Mutating a nanobody against a phage terminase small subunit

The starting design was a nanobody (VHH) that lay across a helical face and a neighbouring loop of its target, the terminase small subunit from Caudoviricetes. Every structure and every effect on binding described here was computed, and none was measured.

Target sequence: MSMTRRQKREAQQQRADMQAVLGTPEGRRVIAWVLDRCGLLAPNLRADPIHEGRRAVGLDIVSAMEAIDPLILPRILAEEITRKQRDASEQPEELSDED

Starting nanobody: QVQLQESGGGLVQAGGSLRLSCAASGTGFTILSRGWYRQAPGKERELVAGITSSGGTGYADSVKGRFTISRDNAKNTVYLQMNSLKPEDTAVYYCAVVVLFLGRPSYLELYWGQGTQVTVSS

Predicted structure:
Amino acid sequence: MSMTRRQKREAQQQRADMQAVLGTPEGRRVIAWVLDRCGLLAPNLRADPIHEGRRAVGLDIVSAMEAIDPLILPRILAEEITRKQRDASEQPEELSDED
Amino acid sequence: QVQLQESGGGLVQAGGSLRLSCAASGTGFTILSRGWYRQAPGKERELVAGITSSGGTGYADSVKGRFTISRDNAKNTVYLQMNSLKPEDTAVYYCAVVVLFLGRPSYLELYWGQGTQVTVSS
């Protein structure tokens, strides 16, 4: 059975929304945060079914993003590395006690 | 552990061609994505081309129609064919791969090559 007109319209909207999210630095940072919450951005020792399920969801998101933009995964990861490096270099300028 | 070996850079006249190669080695991972970045002096590093595990390809607008990314999965190698080179293409080119480590737990990691210089003279 082919898709209905409504189903096709909804799929097109979902693709356009993801394209918009991936096209901005803010959207990519949110995606990176989600992937991190899914446990994909650093090694950890939690291998129980709950954490494995989170990683599986994260991998589904990666697949969906790559279907839209083949350049997206290295872009997001490189941006995260650069941001973490910048944050580490700025740490010595911390605020003292508040009023 | 992932190690990357880049090759194929050099000096070429405008209008010429070069082919970059990047071979990945190591165990315990699957490559999800491969790409090429470049960084010209005084500029930010920019993403040039990428290829996904399913074979989908993407390119920066500045290189579309001139550069072609490809892969040889048997050799774990990605290539960047650069044709119709311009002086503006002069940069250090970096291979980048995103891997999924297959241990417990699984996780993503981005690895960089050492960079290879491409110089296009006018």
């Amino acid at each position: 059975m082919s898709m209905t007109r409504r189903q096709k319209r909804e799929a097109q909207q979902q693709r356009a929304d993801m394209q918009a999210v991936l096209g901005t630095p803010e959207g990519r940072r949110v995606i990176a945060w989600v992937l991190d919450r899914c446990g994909l951005l650093a090694p950890n020792l939690r291998a129980d079914p709950i954490h494995e399920g989170r990683r599986a969801v994260g991998l589904d998101i990666v697949s969906a993003m790559e279907a839209i933009d083949p350049l997206i995964l290295p872009r997001i990861l490189a941006e995260e590395i650069t941001r973490k490096q910048r944050d580490a270099s700025e740490q010595p300028e911390e605020l003292s006690d508040e009023d | 552990q992932v190690q990357l070996q880049e090759s194929g850079g050099g000096l070429v006249q405008a209008g010429g061609s070069l082919r970059l190669s990047c071979a990945a080695s190591g165990t315990g991972f699957t490559i999800l994505s491969r790409g090429w970045y470049r960084q010209a002096p005084g500029k930010e590093r920019e993403l040039v081309a990428g290829i996904t595990s399913s074979g989908g390809t993407g390119y920066a607008d500045s290189v579309k129609g001139r550069f072609t990314i490809s892969r040889d999965n048997a050799k774990n190698t990605v290539y960047l064919q650069m044709n119709s080179l311009k002086p503006e293409d002069t940069a250090v080119y970096y291979c980048a791969v995103v891997v999924l480590f297959l241990g417990r737990p699984s996780y993503l990691e981005l690895y960089w090559g050492q960079g290879t210089q491409v110089t296009v003279s006018s």

Numbering runs sequentially along each chain, without an antibody scheme. On the helical face, the nanobody's Leu32 in CDR1 met the target's Leu73, and Thr52 in CDR2 met Glu66 and Pro70. Framework residues Tyr37, Leu47 and Trp112 together covered the target's Leu71, Pro74, Arg75 and Ala78, with Tyr37 hydrogen bonding to the backbone of Pro74 and Arg75. CDR3 supplied the rest, from the target's hydrophobic helical residues out to its loop around Leu40 to Ala47. Each step mutated the incumbent, meaning the best design so far, and was judged against it.

Step 1, Leu32Pro + Leu110Trp, was predicted to diminish binding sharply. In the incumbent, Leu32 had rested on the target's Leu73, and Leu110 in CDR3 on Leu77, Ala78 and Ile81. The mutant had no reliable placement on the target. Proline may have distorted CDR1, or tryptophan may have been too large, but the pairing left the cause open.

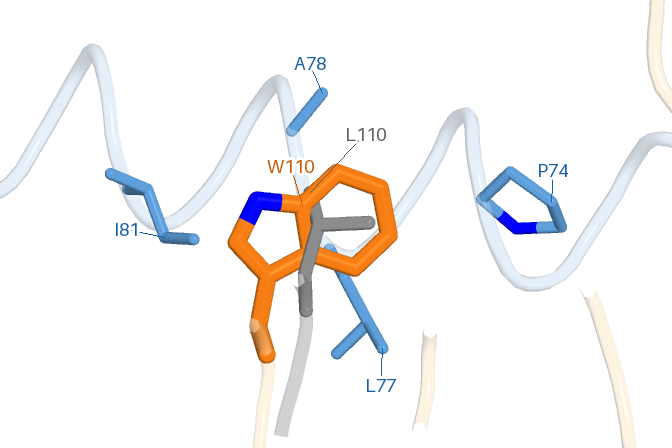
Leu110Trp beside the target's Pro74, Leu77, Ala78 and Ile81, with the old side chain gray, the new one orange and target residues blue. Only one of the repeated predictions is pictured each time, with dashes for its possible hydrogen bonds; the discussion ignores those that don't recur across predictions.

In step 2, Gly58Tyr in CDR2 brought a large predicted drop in binding. Glycine had only grazed the target's Pro70 and Leu71, and with tyrosine no convincing complex formed. A large ring where there had been no side chain may have crowded this edge of the interface.

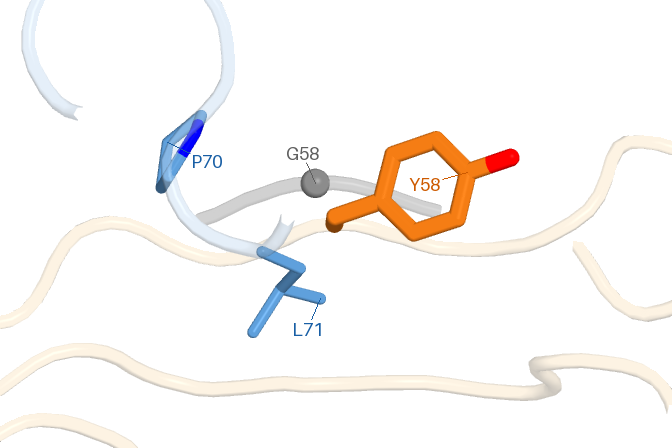
Gly58Tyr near the target's Pro70 and Leu71.

Step 3 combined Ser33Tyr + Gly58Pro and left predicted binding about the same. Ser33 in CDR1 had skimmed the target's Glu66, Pro70 and Pro74, whereas tyrosine lay against Leu71 and Pro74. The new proline also met Leu71, and the nanobody's Ser53 gained a hydrogen bond to Glu66. Perhaps offsetting this, Leu32 left the target's Leu73 and Tyr37 lost its hold on Pro74. Neither mutation was kept.

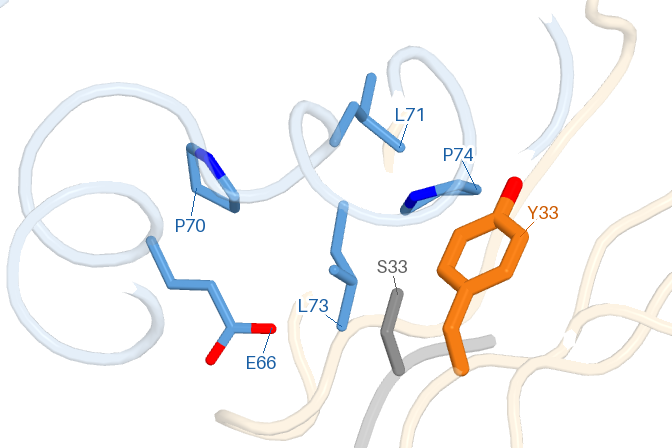
Ser33Tyr among the target's Glu66, Pro70, Leu71, Leu73 and Pro74.

Leu108Ile + Leu110Phe, in step 4, made no appreciable difference to predicted binding. Like leucine, Ile108 packed against the target's Leu40 and shared a backbone hydrogen bond with it, and it also reached Leu41 and Leu77. Phe110 added Pro74 to the leucine's partners. The nanobody's Ser106 gained a hydrogen bond to Arg55, while Tyr107 left Leu40. These hydrophobic swaps seemed tolerable together, but the starting design stayed in place.

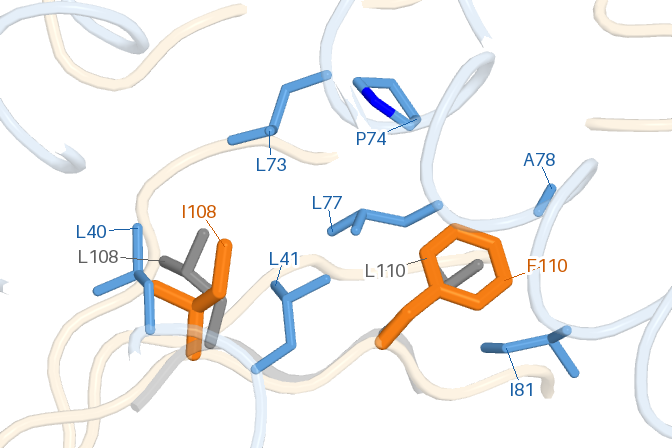
Leu108Ile + Leu110Phe with the target's Leu40, Leu41, Pro74, Leu77, Ala78 and Ile81.

Step 5 tried Val98Phe in CDR3, which was predicted to diminish binding greatly. Valine had nestled among the target's Leu73, Pro74 and Leu77, and the mutant could not be placed with confidence. Both side chains are hydrophobic, so the likely difficulty was fitting a ring into a space suited to valine.

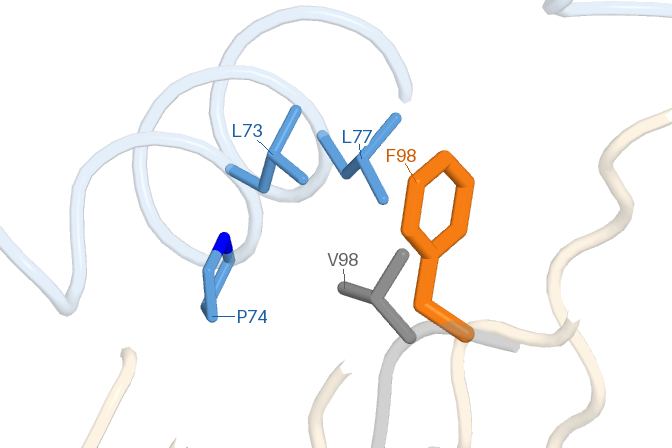
Val98Phe against the target's Leu73, Pro74 and Leu77.

Phe101Gln, the mutation in step 6, was predicted to boost binding and was carried forward. Neither residue at this CDR3 position touched the target consistently, so the contacts did not explain the gain. A polar side chain may simply have suited a spot outside the interface.

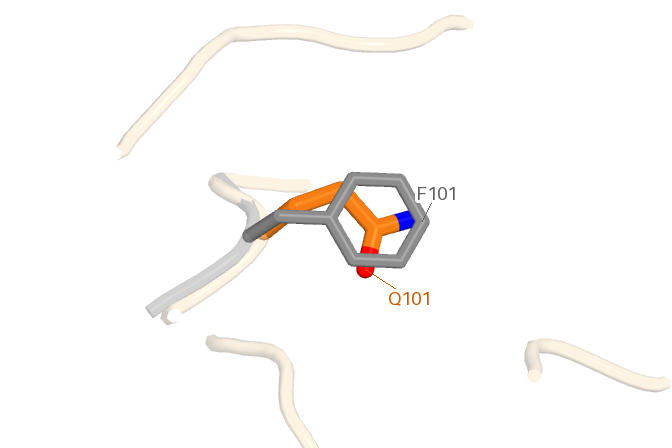
Phe101Gln, with no target residue near enough to be drawn.

With Ser33Pro in step 7, predicted binding fell. Proline pressed on the target's Glu66, Leu73 and Pro74, which serine had only brushed, but the neighbouring Leu32 came off Leu73. Proline restricts the backbone and donates no hydrogen bond, and either property could have mattered in CDR1.

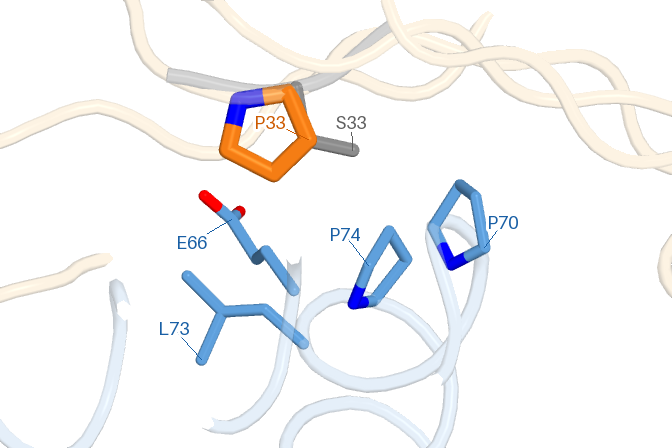
Ser33Pro beside the target's Glu66, Pro70, Leu73 and Pro74.

Step 8, Ser33Arg, was predicted to diminish binding severely. Serine's light contacts gave way to a complex with no dependable arrangement. Although the target's Glu66 offered an opposite charge, a long, charged side chain probably sat badly beside the nonpolar Leu73 and Pro74.

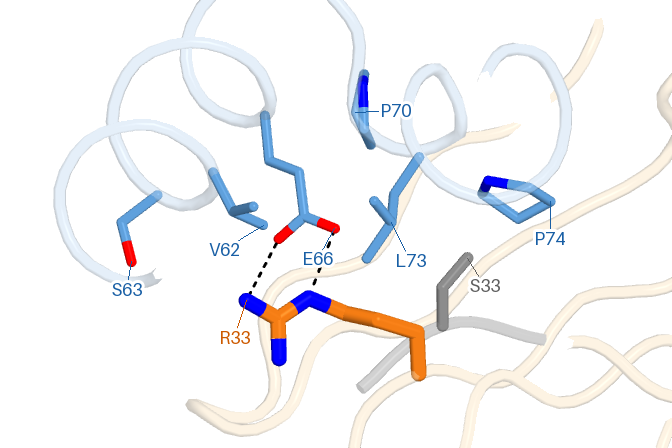
Ser33Arg with the target's Val62, Glu66, Pro70, Leu73 and Pro74.

In step 9, Gly58Arg lowered predicted binding. Arginine packed against the target's Pro70 and Leu71, going well beyond glycine's glancing touch, and hydrogen bonded to the backbone of Ile68. Leu110 also picked up Pro74. However, Leu32 lost the target's Leu73, Tyr37 its hydrogen bond to Pro74, and Thr52 its contact with Glu66. Making room for arginine apparently shifted the nanobody.

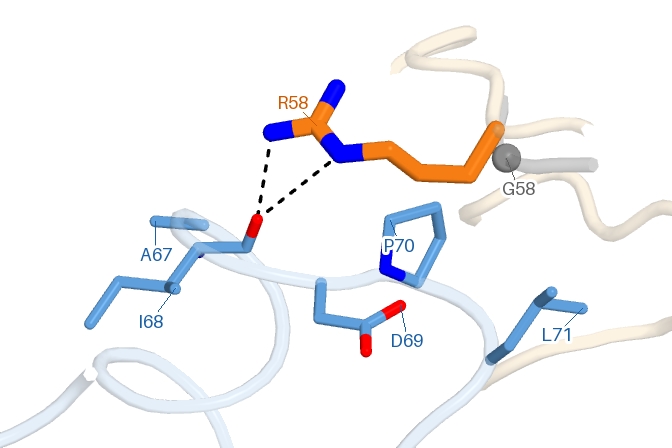
Gly58Arg along the target's Ile68, Asp69, Pro70 and Leu71.

Step 10 paired Val98Tyr + Leu108Ile, and predicted binding dropped steeply. Val98 had sat on the target's Leu73, Pro74 and Leu77, and Leu108 on Leu40, but the mutant found no credible position. Tyrosine was the likelier cause, since phenylalanine alone had done the same and Ile108 had been tolerated in step 4.

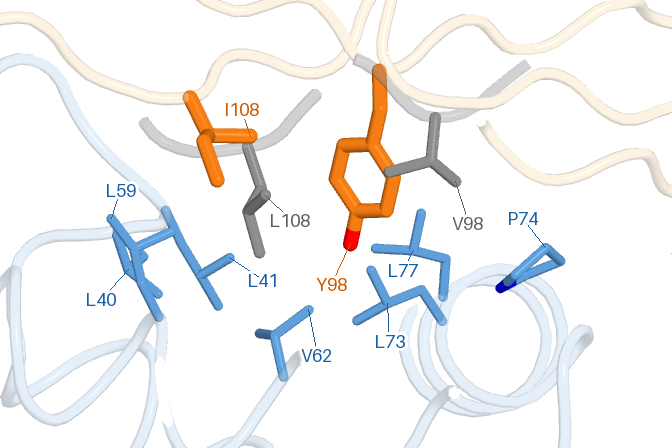
Val98Tyr + Leu108Ile near the target's Leu40, Leu41, Leu73, Pro74 and Leu77.

Thr52Phe was predicted to diminish binding in step 11. The ring retained threonine's contacts with the target's Glu66 and Pro70 and added Asp69, while Leu32 again lost Leu73. A bulky nonpolar group was plausibly a poor match for a surface with two acidic residues.

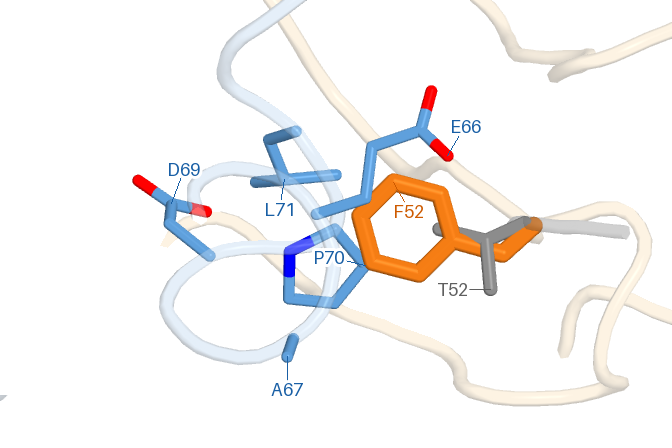
Thr52Phe next to the target's Glu66, Asp69 and Pro70.

Step 12 introduced Pro105Ala, which was predicted to boost binding and joined Gln101 in the incumbent. Proline, in CDR3, had touched the target's Asn44, Leu45 and Arg55, whereas alanine touched only Asn44. The gain therefore did not come from extra packing here. A small residue free of proline's ring may have let CDR3 settle more comfortably against the target's loop.

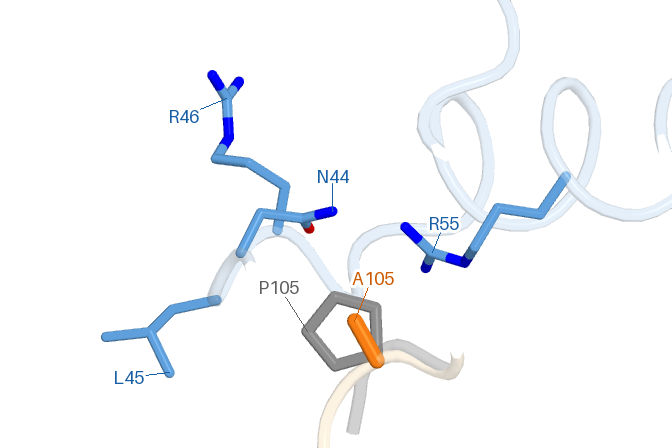
Pro105Ala by the target's Asn44, Leu45, Arg46 and Arg55.

For Arg104Tyr + Leu108Phe in step 13, the prediction was a heavy loss of binding. Tyr104 leaned on the target's Leu45, which arginine had just skirted. Phe108 kept both interactions with Leu40 and extended to Leu59, Val62, Leu73 and Leu77. Meanwhile the nanobody's Leu32, Leu47 and Thr52 parted from Leu73, Arg75 and Glu66, respectively. The deeper ring may have levered the nanobody away, though neither mutation was tested alone.

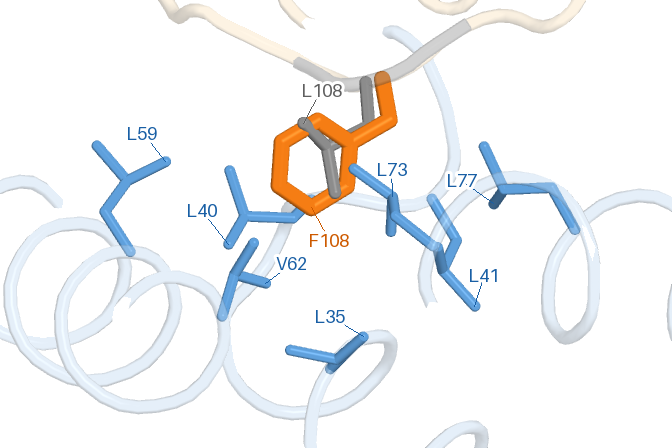
Leu108Phe among the target's Leu40, Leu41, Leu59, Val62, Leu73 and Leu77.

Step 14, Ser33Thr + Glu109Trp, was predicted to boost binding, and both mutations were kept. Threonine turned serine's faint contacts into a hydrogen bond with the target's Glu66 and packing against Pro74, fitting roles for its hydroxyl and methyl groups. In CDR3, Glu109 had scarcely reached the target's Leu77, while tryptophan lay on Pro43, a natural partner for an aromatic ring. The nanobody's Leu47 also gained Pro74, and Ala105 gained Leu45. Either mutation, or both, could have produced the improvement.

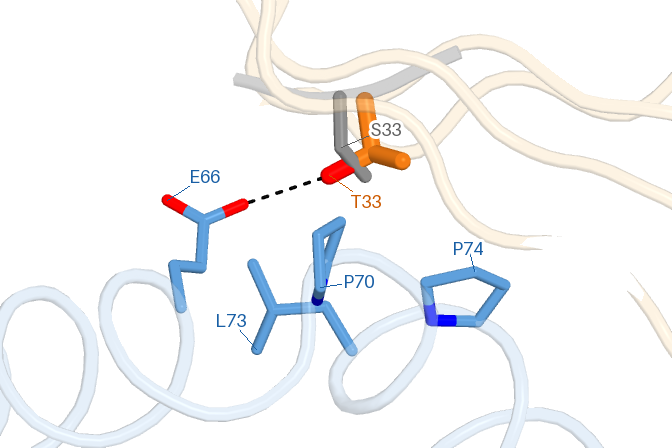
Ser33Thr with the target's Glu66, Pro70, Leu73 and Pro74.

Predicted binding declined with Ala105Gln in step 15. Alanine had rested on the target's Asn44 and Leu45. Glutamine hydrogen bonded to Asn44 and the backbone of Arg46 and reached Arg55, but both it and the nanobody's Arg104 lost Leu45. The new polar contacts apparently did not repay the lost packing, and alanine remained the best residue tried here.

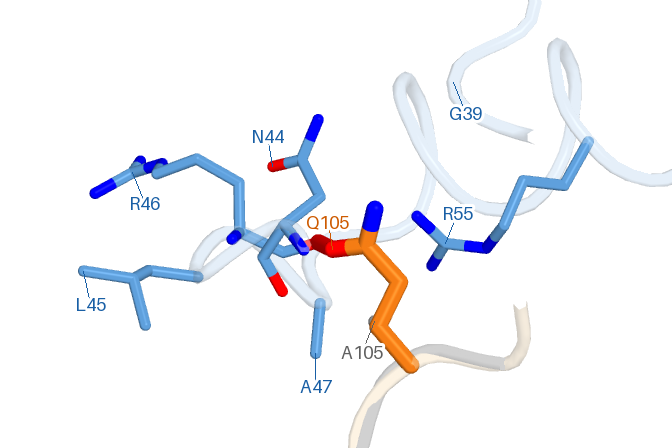
Ala105Gln beside the target's Asn44, Leu45, Arg46 and Arg55.

In step 16, Leu110Tyr was predicted to diminish binding substantially. Tyrosine met the same target residues as leucine, Leu77, Ala78 and Ile81, so the contacts offered no explanation. Because phenylalanine had been tolerated in step 4, albeit with a second mutation, the hydroxyl may have been the liability on this nonpolar patch.

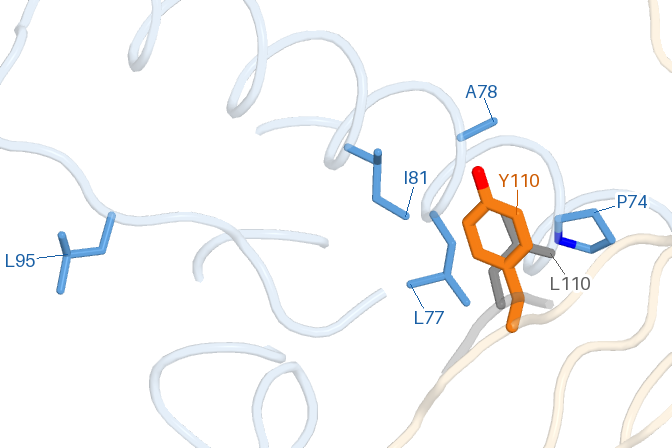
Leu110Tyr over the target's Pro74, Leu77, Ala78 and Ile81.

Step 17 made the mutation Thr33Ile, which reduced predicted binding. Isoleucine packed against the target's Glu66, Leu73 and Pro74 but could not keep the hydrogen bond to Glu66, and Leu32 slipped off Leu73. Since both residues are branched, the comparison suggested that threonine's hydroxyl and smaller size were useful.

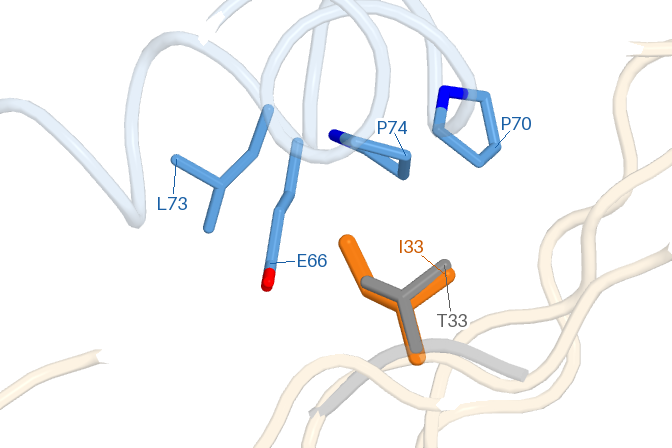
Thr33Ile near the target's Glu66, Pro70, Leu73 and Pro74.

Step 18 returned to Gly58Tyr, now on the updated incumbent, and it was again predicted to diminish binding greatly. This time a complex formed, with tyrosine against the target's Leu71, which glycine had hardly touched. Leu32 lost Leu73, Leu47 lost Pro74, and Tyr37 lost its hydrogen bond to Pro74. As with arginine, a large side chain here seemed to displace the surrounding contacts.

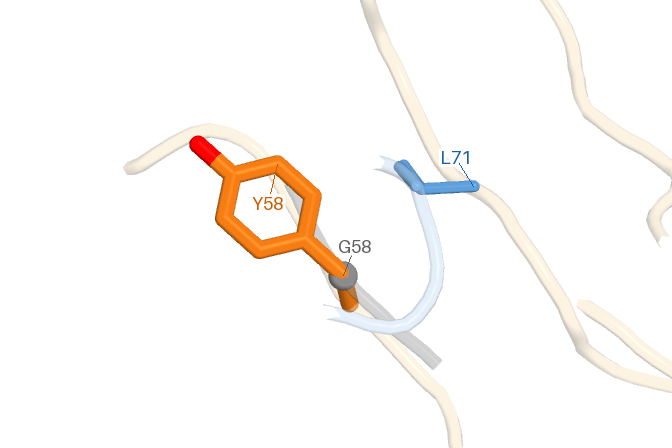
Gly58Tyr beside the target's Leu71.

Leu110Ala, in step 19, caused a large fall in predicted binding. Leucine had covered the target's Leu77, Ala78 and Ile81, and alanine held no lasting contact. The nanobody's Leu32, Arg104 and Ala105 also let go of Leu73, Leu45 and Asn44, respectively, suggesting that Leu110 helped seat the whole interface.

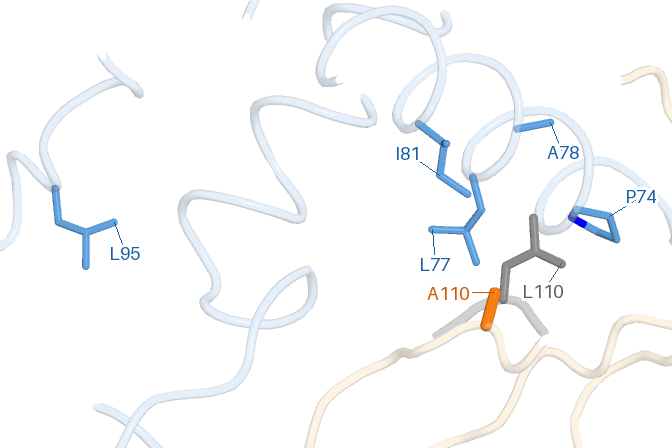
Leu110Ala with the target's Pro74, Leu77, Ala78 and Ile81.

The best design was the one from step 14, carrying Ser33Thr + Phe101Gln + Pro105Ala + Glu109Trp. It was predicted to bind far better than the start, and its interface was modelled with confidence.

Final nanobody: QVQLQESGGGLVQAGGSLRLSCAASGTGFTILTRGWYRQAPGKERELVAGITSSGGTGYADSVKGRFTISRDNAKNTVYLQMNSLKPEDTAVYYCAVVVLQLGRASYLWLYWGQGTQVTVSS

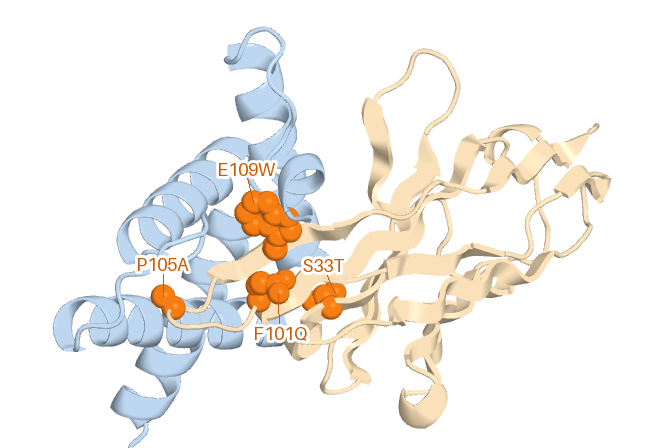
The whole final complex, with the target pale blue, the nanobody pale orange and side chains that differ from the start as orange spheres.

The predictions favored a binder that covered the target's Leu73, Pro74, Leu77, Ala78 and Ile81 with aliphatic side chains of moderate size: Leu32, Val98 and Leu110. The framework's Tyr37, Leu47 and Trp112 flanked these, and Leu100 met the target's Leu59. Along the target's loop, the preferred arrangement had Leu108 bonded backbone to backbone with Leu40, Tyr107 and Trp109 on Pro43, and a small alanine at 105 beside Asn44 and Leu45. Near the target's Glu66 and Pro70, threonine was favored at nanobody positions 33 and 52, with glycine left at 58. Away from the target, glutamine was preferred to phenylalanine at 101.

The predictions argued against aromatic rings at nanobody positions 98 and 52, tyrosine or arginine at 58, proline, arginine or isoleucine at 33, glutamine at 105, and tyrosine or alanine at 110. Extra contacts at a mutated position were a poor guide, because they often came with losses elsewhere. The most frequent casualty was the packing of the nanobody's Leu32 against the target's Leu73, which every improved design preserved.